# Shaping a Minibinder Interface with RlfB

The target is the RlfB protein from the PVC group.

Target sequence: MDDTPDWLPPLILFTDYRGQWNDYIDAVYDAYCKDFMRCRPQFRGETVHSRYHPAHGNKGATFWHLVSEGKVEEERIPDLRRCERIRWPRPIIENSELTDVKVWEGYRPWRGQLQTRVNFSLFNFSYLVVIAKNSRGYDLLTAYWIEQEHRRRKLKREYEDFWRQKKEGSAS

Starting minibinder: NEEKIEKRMKKIAKRAGENIEKGDVSDEEEDIYAKLFAAYSRYKRTKDPKILRRALKKALDILSDKEVRKIIKKIIKEL

Predicted complex (target, then binder):
């Protein structure tokens, strides 16, 4: 019933911590540090970086962005579904050449320029990891489930459009 | 006043853990408990009650445990 690939690590469940939030979030952060601070992932021969500053509670900025939800940045609060999967983004980035992982590029306005973003998706566009290209390689931006079908369908179309255009550009 | 709020939050955490072990907590309620505890952690760090007050009110809308709800109402008054 569950199509989760064997190479994805198990979830870190809050239920195992019996309501002890501080113990739980510390365990989630330790897993994040192992995957993104102590041994940084590589993508296309370049390093995927994460940001520590500004830090809160001795935990880095990228961590808080990864585990939190909300449209208003100052009001973002941790989300359990993201916390549980903190160990998923690294292997998804590293296994991006497997057929299970859909990879495509998109472009987003950022600080007056177009920023290249690389998208990685599993489960028929239901889980998304995003990194952004810069001069030093990539920055890890976000990772989350997409529950609304219209959003998954939009991502699938973006994926198909990207690869179609890439084929046409290299066609001969 | 912070000491009183801390004591009350610890009682909520203990009851939440007990209810989780018994299987008496839905996925939505579990997420709300986590958000409440995260908001309290931020309140302790920043002394800004706005996010905690919002989390307490939302928890009151969703959580079914009567004792937890009673404690939440007390914290809202004391903030």
């Amino acid at each position: 019933m569950d199509d989760t690939p064997d190479w994805l690590p198990p979830l870190i469940l809050f239920t195992d911590y019996r309501g002890q939030w501080n113990d739980y979030i510390d365990a989630v952060y330790d897993a994040y540090c192992k995957d993104f601070m102590r041994c940084r992932p590589q993508f296309r021969g370049e390093t995927v970086h994460s940001r520590y500053h500004p830090a809160h509670g001795n935990k880095g900025a990228t961590f808080w962005h990864l585990v939190s939800e909300g449209k208003v940045e100052e009001e973002r609060i941790p989300d359990l579904r993201r916390c549980e999967r903190i160990r998923w983004p690294r292997p998804i980035i590293e296994n991006s050449e497997l057929t299970d992982v859909k990879v495509w590029e998109g472009y987003r306005p950022w600080r007056g320029q177009l920023q290249t973003r690389v998208n990685f998706s599993l489960f028929n566009f239901s889980y998304l990891v995003v990194i952004a290209k810069n001069s030093r390689g990539y920055d890890l931006l976000t990772a989350y489930w997409i529950e609304q079908e219209h959003r998954r369908r939009k991502l699938k179309r973006e994926y198909e459009d990207f690869w179609r255009q890439k084929k046409e550009g290299s066609a001969s | 006043n912070e000491e009183k709020i801390e004591k009350r939050m610890k009682k909520i955490a203990k009851r939440a853990g007990e209810n989780i072990e018994k299987g008496d907590v839905s996925d939505e309620e579990e997420d709300i408990y986590a958000k409440l505890f995260a908001a309290y952690s931020r309140y302790k760090r920043t002394k800004d009650p706005k996010i905690l007050r919002r989390a307490l009110k939302k928890a009151l809308d969703i959580l079914s445990d009567k004792e937890v709800r009673k404690i939440i109402k007390k914290i809202i008054k004391e903030l």

All structures and binding outcomes here are computed predictions, untested by experiment.

## The second helix and its neighbours

The first trial makes the binder mutation p.Glu30Trp, and the modelled interaction gets much weaker. Glu30, on helix 2, rests against target Phe14 and Leu80, hydrogen-bonds to the backbone of target Thr15 and forms a salt bridge with target Arg81. A bulky, neutral indole cannot replace a carboxylate's polar contacts, which may be why the variant has no reliable docking position. The starting design remains the current lead.

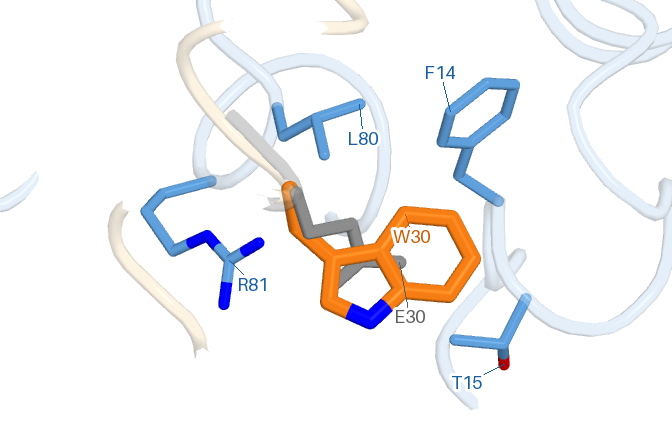
Binder p.Glu30Trp is overlaid on the earlier pose, with the old side chain gray, the new one orange, and target Phe14, Thr15, Leu80 and Arg81 blue. Throughout, dashed lines are the polar contacts of just the one model drawn; the text follows the consensus of the predictions, so the two can differ.

Pairing p.Ala38Arg with p.Ile51Trp greatly weakens the modelled interaction. Binder Ala38 nestles against target Trp21, Ile77 and Pro78, while Ile51 on binder helix 3 touches target Glu75. Arginine probably overfills a space suited to a methyl group, but the variant's placement is uncertain and either mutation could be responsible.

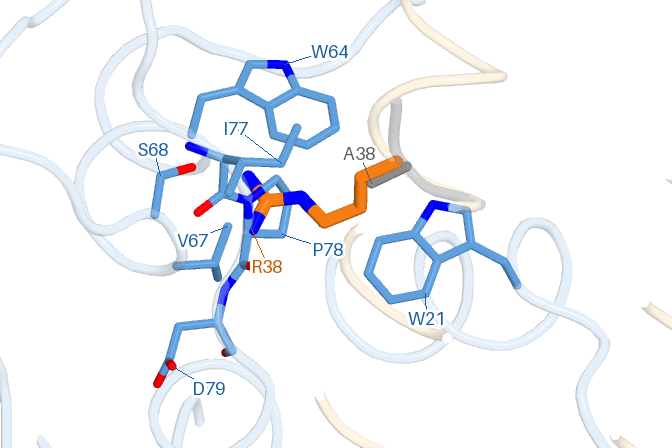
Binder p.Ala38Arg is overlaid on the earlier pose near target Trp21, Ile77 and Pro78.

With p.Arg42Met, the modelled interaction gets weaker. Binder Arg42 hydrogen-bonds to the backbone of target Glu74 and Arg76; methionine has no side-chain donor and leans on target Ile77 instead. Binder Asp31 gains a salt bridge to target Arg81, but binder Glu30 and Lys35 lose their polar links to target Thr15 and Glu69, respectively. The new contacts apparently do not repay the losses.

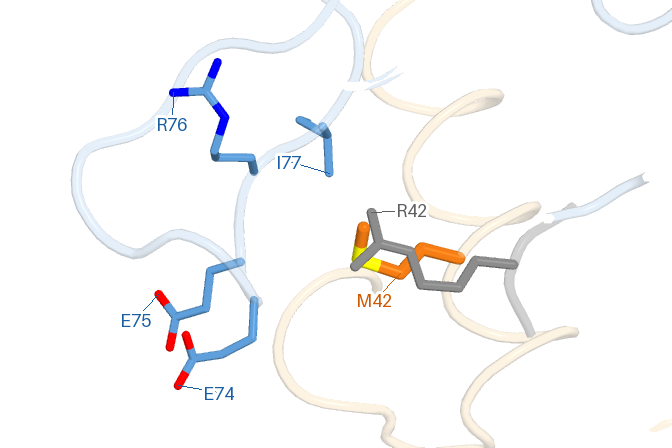
Binder p.Arg42Met appears beside target Glu74, Glu75, Arg76 and Ile77.

The next trial combines p.Lys35Leu and p.Phe37Tyr, giving a much weaker modelled interaction. Binder Lys35 forms salt bridges with target Glu69 and Asp79, which leucine cannot do. Binder Phe37 lies against target Phe14, Gly19 and Trp21, where an added hydroxyl may fit poorly. No dependable structure emerges, and the two effects cannot be separated.

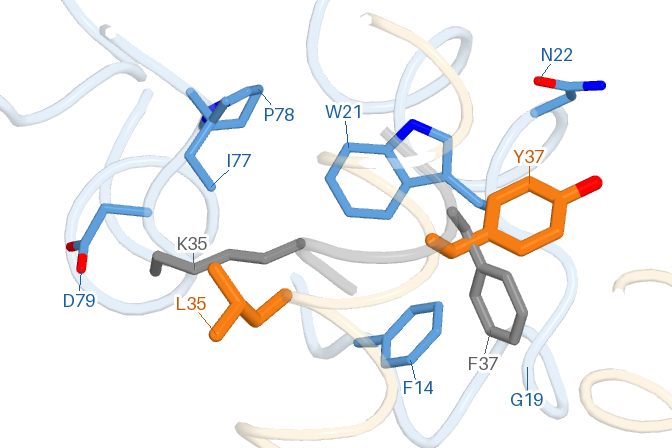
Binder p.Lys35Leu and p.Phe37Tyr are shown with target Phe14, Trp21, Ile77 and Asp79.

After p.Ala39Gln and p.Arg42Glu, the modelled interaction weakens sharply. Binder Ala39 only grazes target Ile77, and glutamine needs more room. Glutamate at binder position 42 cannot donate arginine's hydrogen bonds and may be repelled by target Glu74 and Glu75. Both explanations are inferences, since the variant does not dock convincingly.

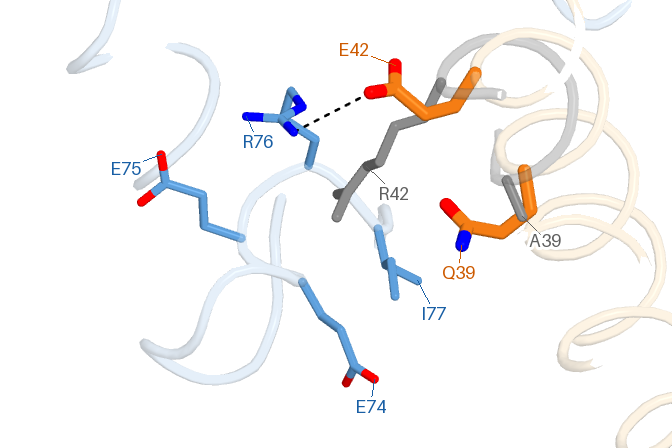
Binder p.Ala39Gln and p.Arg42Glu are drawn with the target stretch from Glu74 to Ile77.

Together, p.Phe37Trp and p.Arg42Lys make the modelled interaction far weaker. Each keeps its chemical class, yet the binder's placement becomes uncertain. Tryptophan may be too large beside target Trp21, and lysine lacks the branched guanidinium group through which arginine can engage neighbouring backbone carbonyls.

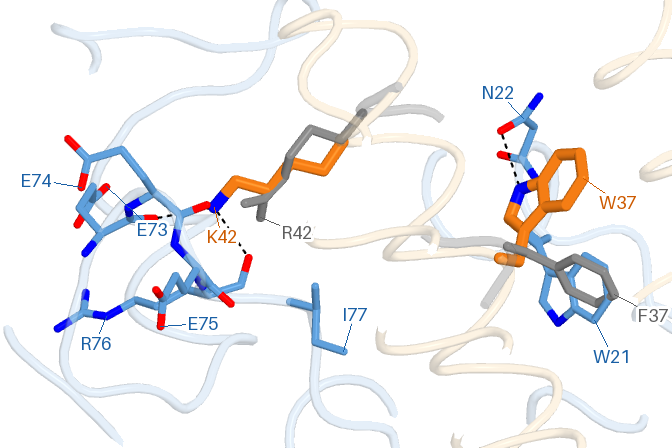
Binder p.Phe37Trp and p.Arg42Lys appear with target Trp21, Asn22, Glu74 and Arg76.

Introducing p.Glu21Asp and p.Lys35Glu leaves the modelled interaction much weaker. Glu21, on binder helix 1, forms a salt bridge with target Arg18 that the shorter aspartate may struggle to make. The charge reversal would put an acid beside target Glu69 and Asp79. Repulsion is plausible, though no trustworthy structure shows it.

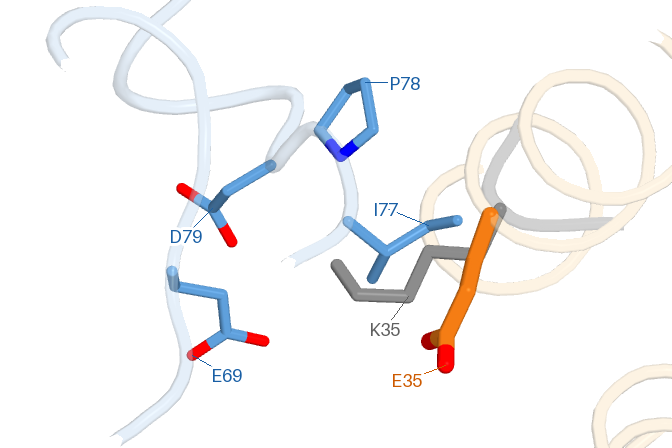
Binder p.Lys35Glu is overlaid on the earlier pose beside target Glu69, Ile77, Pro78 and Asp79.

On its own, p.Ala39Val greatly weakens the modelled interaction. Valine presses against target Ile77, which alanine merely brushed, but binder Ala38 loses its contact with that residue, and binder Lys35 loses its salt bridge to target Asp79. The branched side chain may nudge this target loop aside, so that a local gain costs contacts nearby.

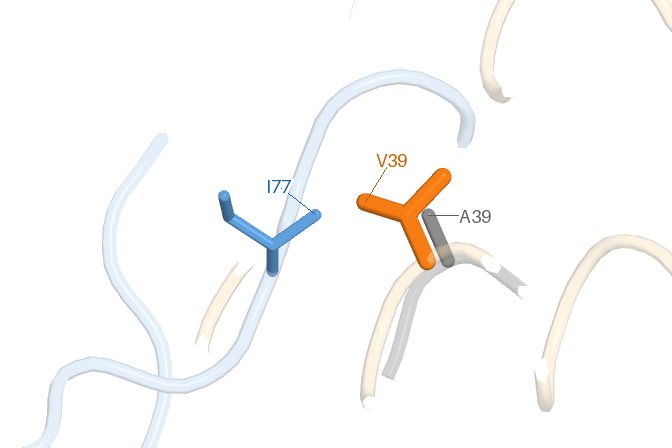
Binder p.Ala39Val is shown next to target Ile77.

When p.Lys44Tyr accompanies p.Arg45Gln, the modelled interaction gets much weaker. Binder Lys44 has no lasting target contact, and binder Arg45 only skims target His56 and Gly57. Both mutations remove positive charge, but these sparse contacts do not explain the result.

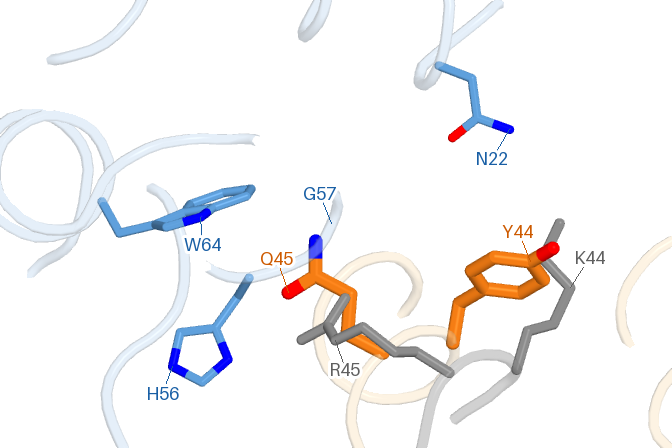
Binder p.Lys44Tyr and p.Arg45Gln are drawn with target Asn22, His56, Gly57 and Trp64.

## Along the helix, from target Leu80 to His56

The trial of p.Asp31Ser with p.Ala34Met makes the modelled interaction stronger. Binder Asp31 hydrogen-bonds to the backbone of target Leu80 but sits near the like charge of target Asp79; neutral serine simply rests against that leucine. Binder Met34 keeps alanine's contacts with target Phe14, Trp21 and Leu80 and also reaches target Tyr24, Pro78 and Asp79. Less repulsion, fuller hydrophobic packing or both could account for the gain. Both mutations are carried into the current lead.

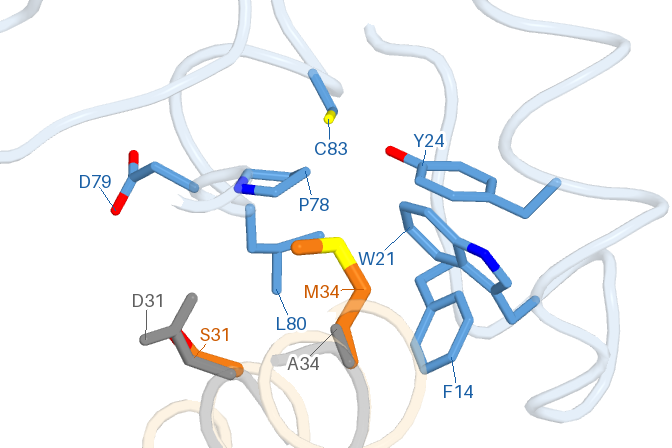
Binder p.Asp31Ser and p.Ala34Met appear with target Phe14, Trp21, Tyr24, Asp79 and Leu80.

Adding p.Ser31Leu and p.Arg42Trp to this lead weakens the modelled interaction severely. Leucine may crowd target Leu80 where serine fits, and rigid tryptophan is unlikely to reproduce arginine's bonds to the backbone of target Glu74 and Arg76. The variant finds no clear binding position, and neither mutation can be singled out.

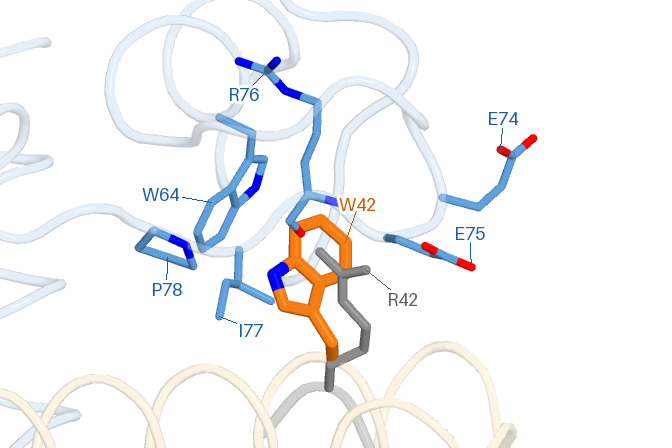
Binder p.Arg42Trp is shown with target Trp64 and the target stretch from Glu74 to Pro78.

With p.Arg45Val and p.Ile51Phe, the modelled interaction becomes far weaker. In the current lead, binder Arg45 lies against target His56 and hydrogen-bonds to it, a role for which valine is too short and nonpolar. Phenylalanine may also fit less well than isoleucine against target Glu75, though the new geometry is unresolved.

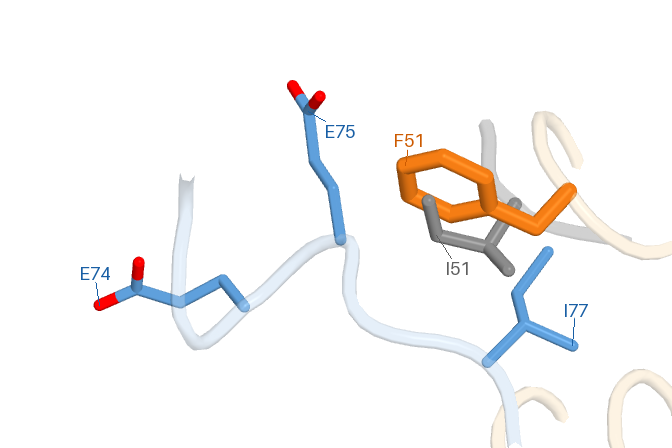
Binder p.Ile51Phe appears near target Glu74, Glu75 and Ile77.

Tried alone, p.Arg45Gln gives a weaker modelled interaction. The hydrogen bond and packing with target His56 disappear, leaving a glancing touch on target Gly57. This suggests that arginine's reach or charge is useful at this edge of the interface.

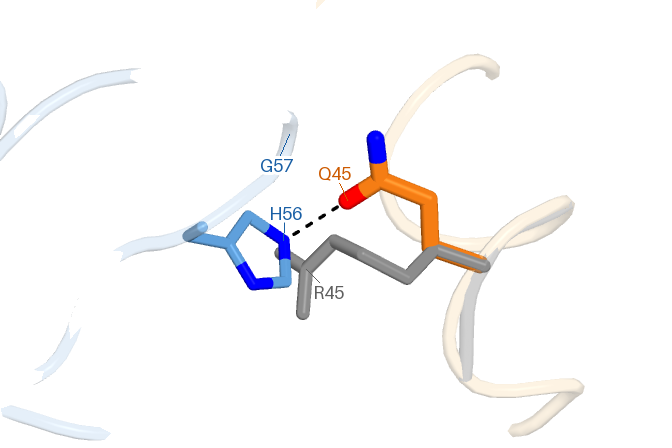
Binder p.Arg45Gln is drawn beside target His56 and Gly57.

## The Thr15 patch and the charged contacts

Next comes p.Ile20Met, and the modelled interaction gets stronger. Ile20, on binder helix 1, touches target Thr15 and Arg18; methionine retains these and extends to target Phe14 and Gly19. Binder Asp27 also gains a backbone hydrogen bond with target Arg81. A longer, unbranched side chain seems to follow this surface better, and Met20 joins Ser31 and Met34 in the current lead.

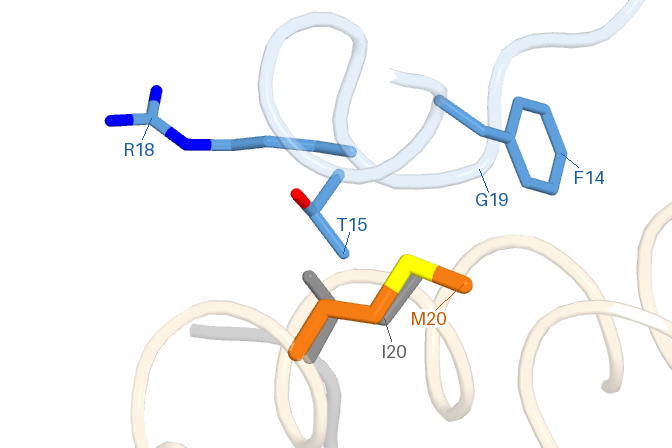
Binder p.Ile20Met is shown with target Phe14, Thr15, Arg18 and Gly19.

Combining p.Glu30Asp and p.Arg45Glu produces a much weaker modelled interaction. Binder Glu30 now rests on target Phe14, Thr15 and Leu80 and still bonds to that threonine's backbone, which aspartate may not reach. The other mutation reverses a charge beside target His56. Either could explain why the variant cannot be placed reliably.

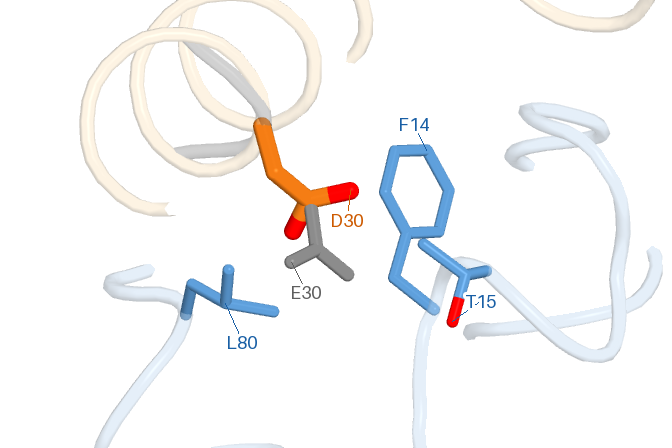
Binder p.Glu30Asp is overlaid on the earlier pose near target Phe14, Thr15 and Leu80.

After p.Ala13Arg, the modelled interaction is essentially unchanged. Ala13, on binder helix 1, only brushes target Arg18, Gly19 and Gln20, and arginine makes similarly faint contact with the first two. The position appears peripheral, and the current lead keeps alanine.

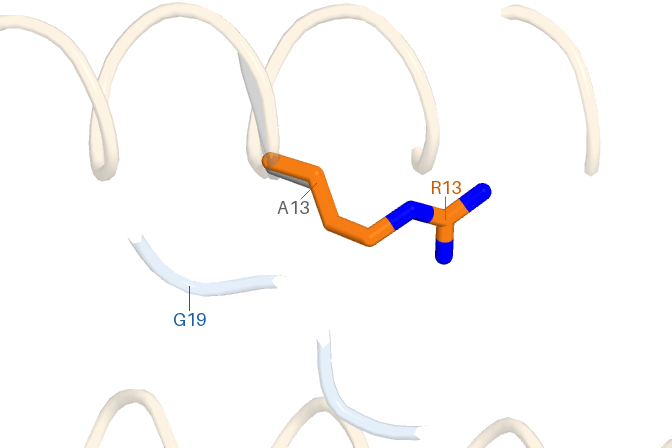
Binder p.Ala13Arg appears with target Gly19.

The mutation p.Lys35Arg leaves the modelled interaction about as strong as before. Arginine preserves the salt bridges to target Glu69 and Asp79 and the packing against target Ile77. Either long, positive side chain seems to serve, and lysine stays.

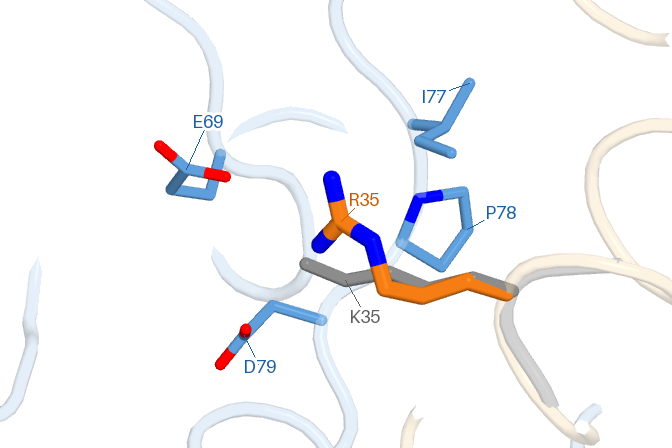
Binder p.Lys35Arg is drawn with target Glu69, Ile77, Pro78 and Asp79.

With p.Met20Phe and p.Arg42Glu, the modelled interaction weakens greatly. A rigid ring may not follow the target surface around Thr15 as methionine does, and glutamate again removes the donors facing the backbone of target Glu74 and Arg76. The docking is uncertain, and this pairing cannot show whether phenylalanine alone is tolerated.

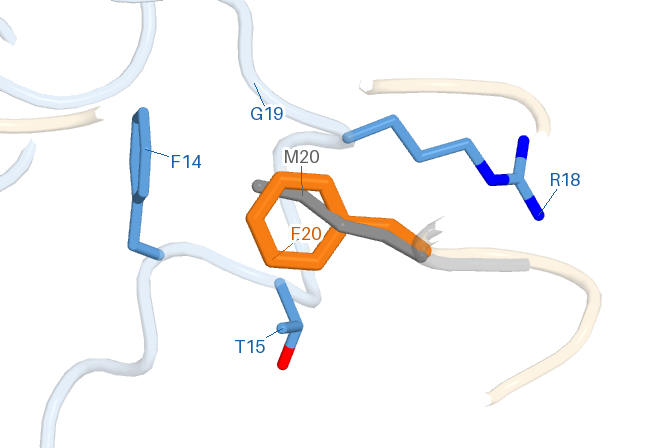
Binder p.Met20Phe is overlaid on the earlier pose beside target Phe14, Thr15, Arg18 and Gly19.

## The whole interface

The best design overall carries p.Ile20Met, p.Asp31Ser and p.Ala34Met, and its modelled interaction is much stronger than that of the starting design.

Final sequence: NEEKIEKRMKKIAKRAGENMEKGDVSDEEESIYMKLFAAYSRYKRTKDPKILRRALKKALDILSDKEVRKIIKKIIKEL

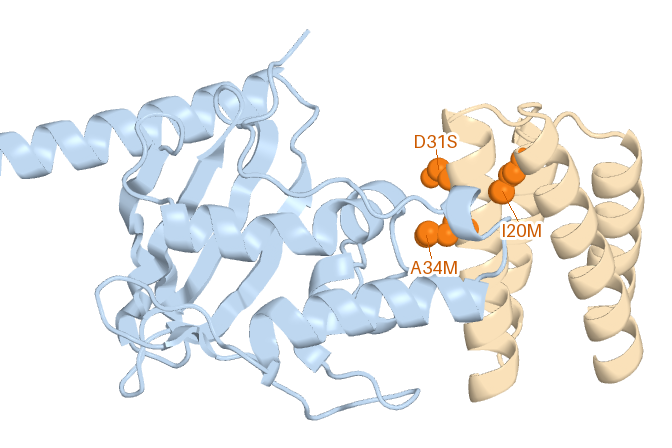
The final complex shows the target in pale blue and the binder in pale orange, with the side chains changed from the start as orange spheres.

The predictions favor a hydrophobic centre on binder helix 2, with flexible Met34, aromatic Phe37 and small Ala38 covering the target patch of Phe14, Trp21, Pro78 and Leu80. Small, neutral Ser31 is favored in combination with Met34, while binder Met20 extends the packing around target Thr15.

Around this centre, they favor binder glutamate at 30 for the target Thr15 backbone, lysine or arginine at 35 for target Glu69 and Asp79, arginine at 42 for the backbone of target Glu74 and Arg76, and arginine at 45 for target His56. Binder Glu21 pairs with target Arg18, and binder Lys50, Ile51 and Arg54 meet target Glu75, though none of these four is tested alone.

The predictions disfavor tryptophan at binder position 30, valine at 39, methionine at 42 and glutamine at 45. Paired mutations also suggest, less firmly, avoiding bulk at 38, larger rings at 37, and acids at 35 or 42, where the target is already negatively charged.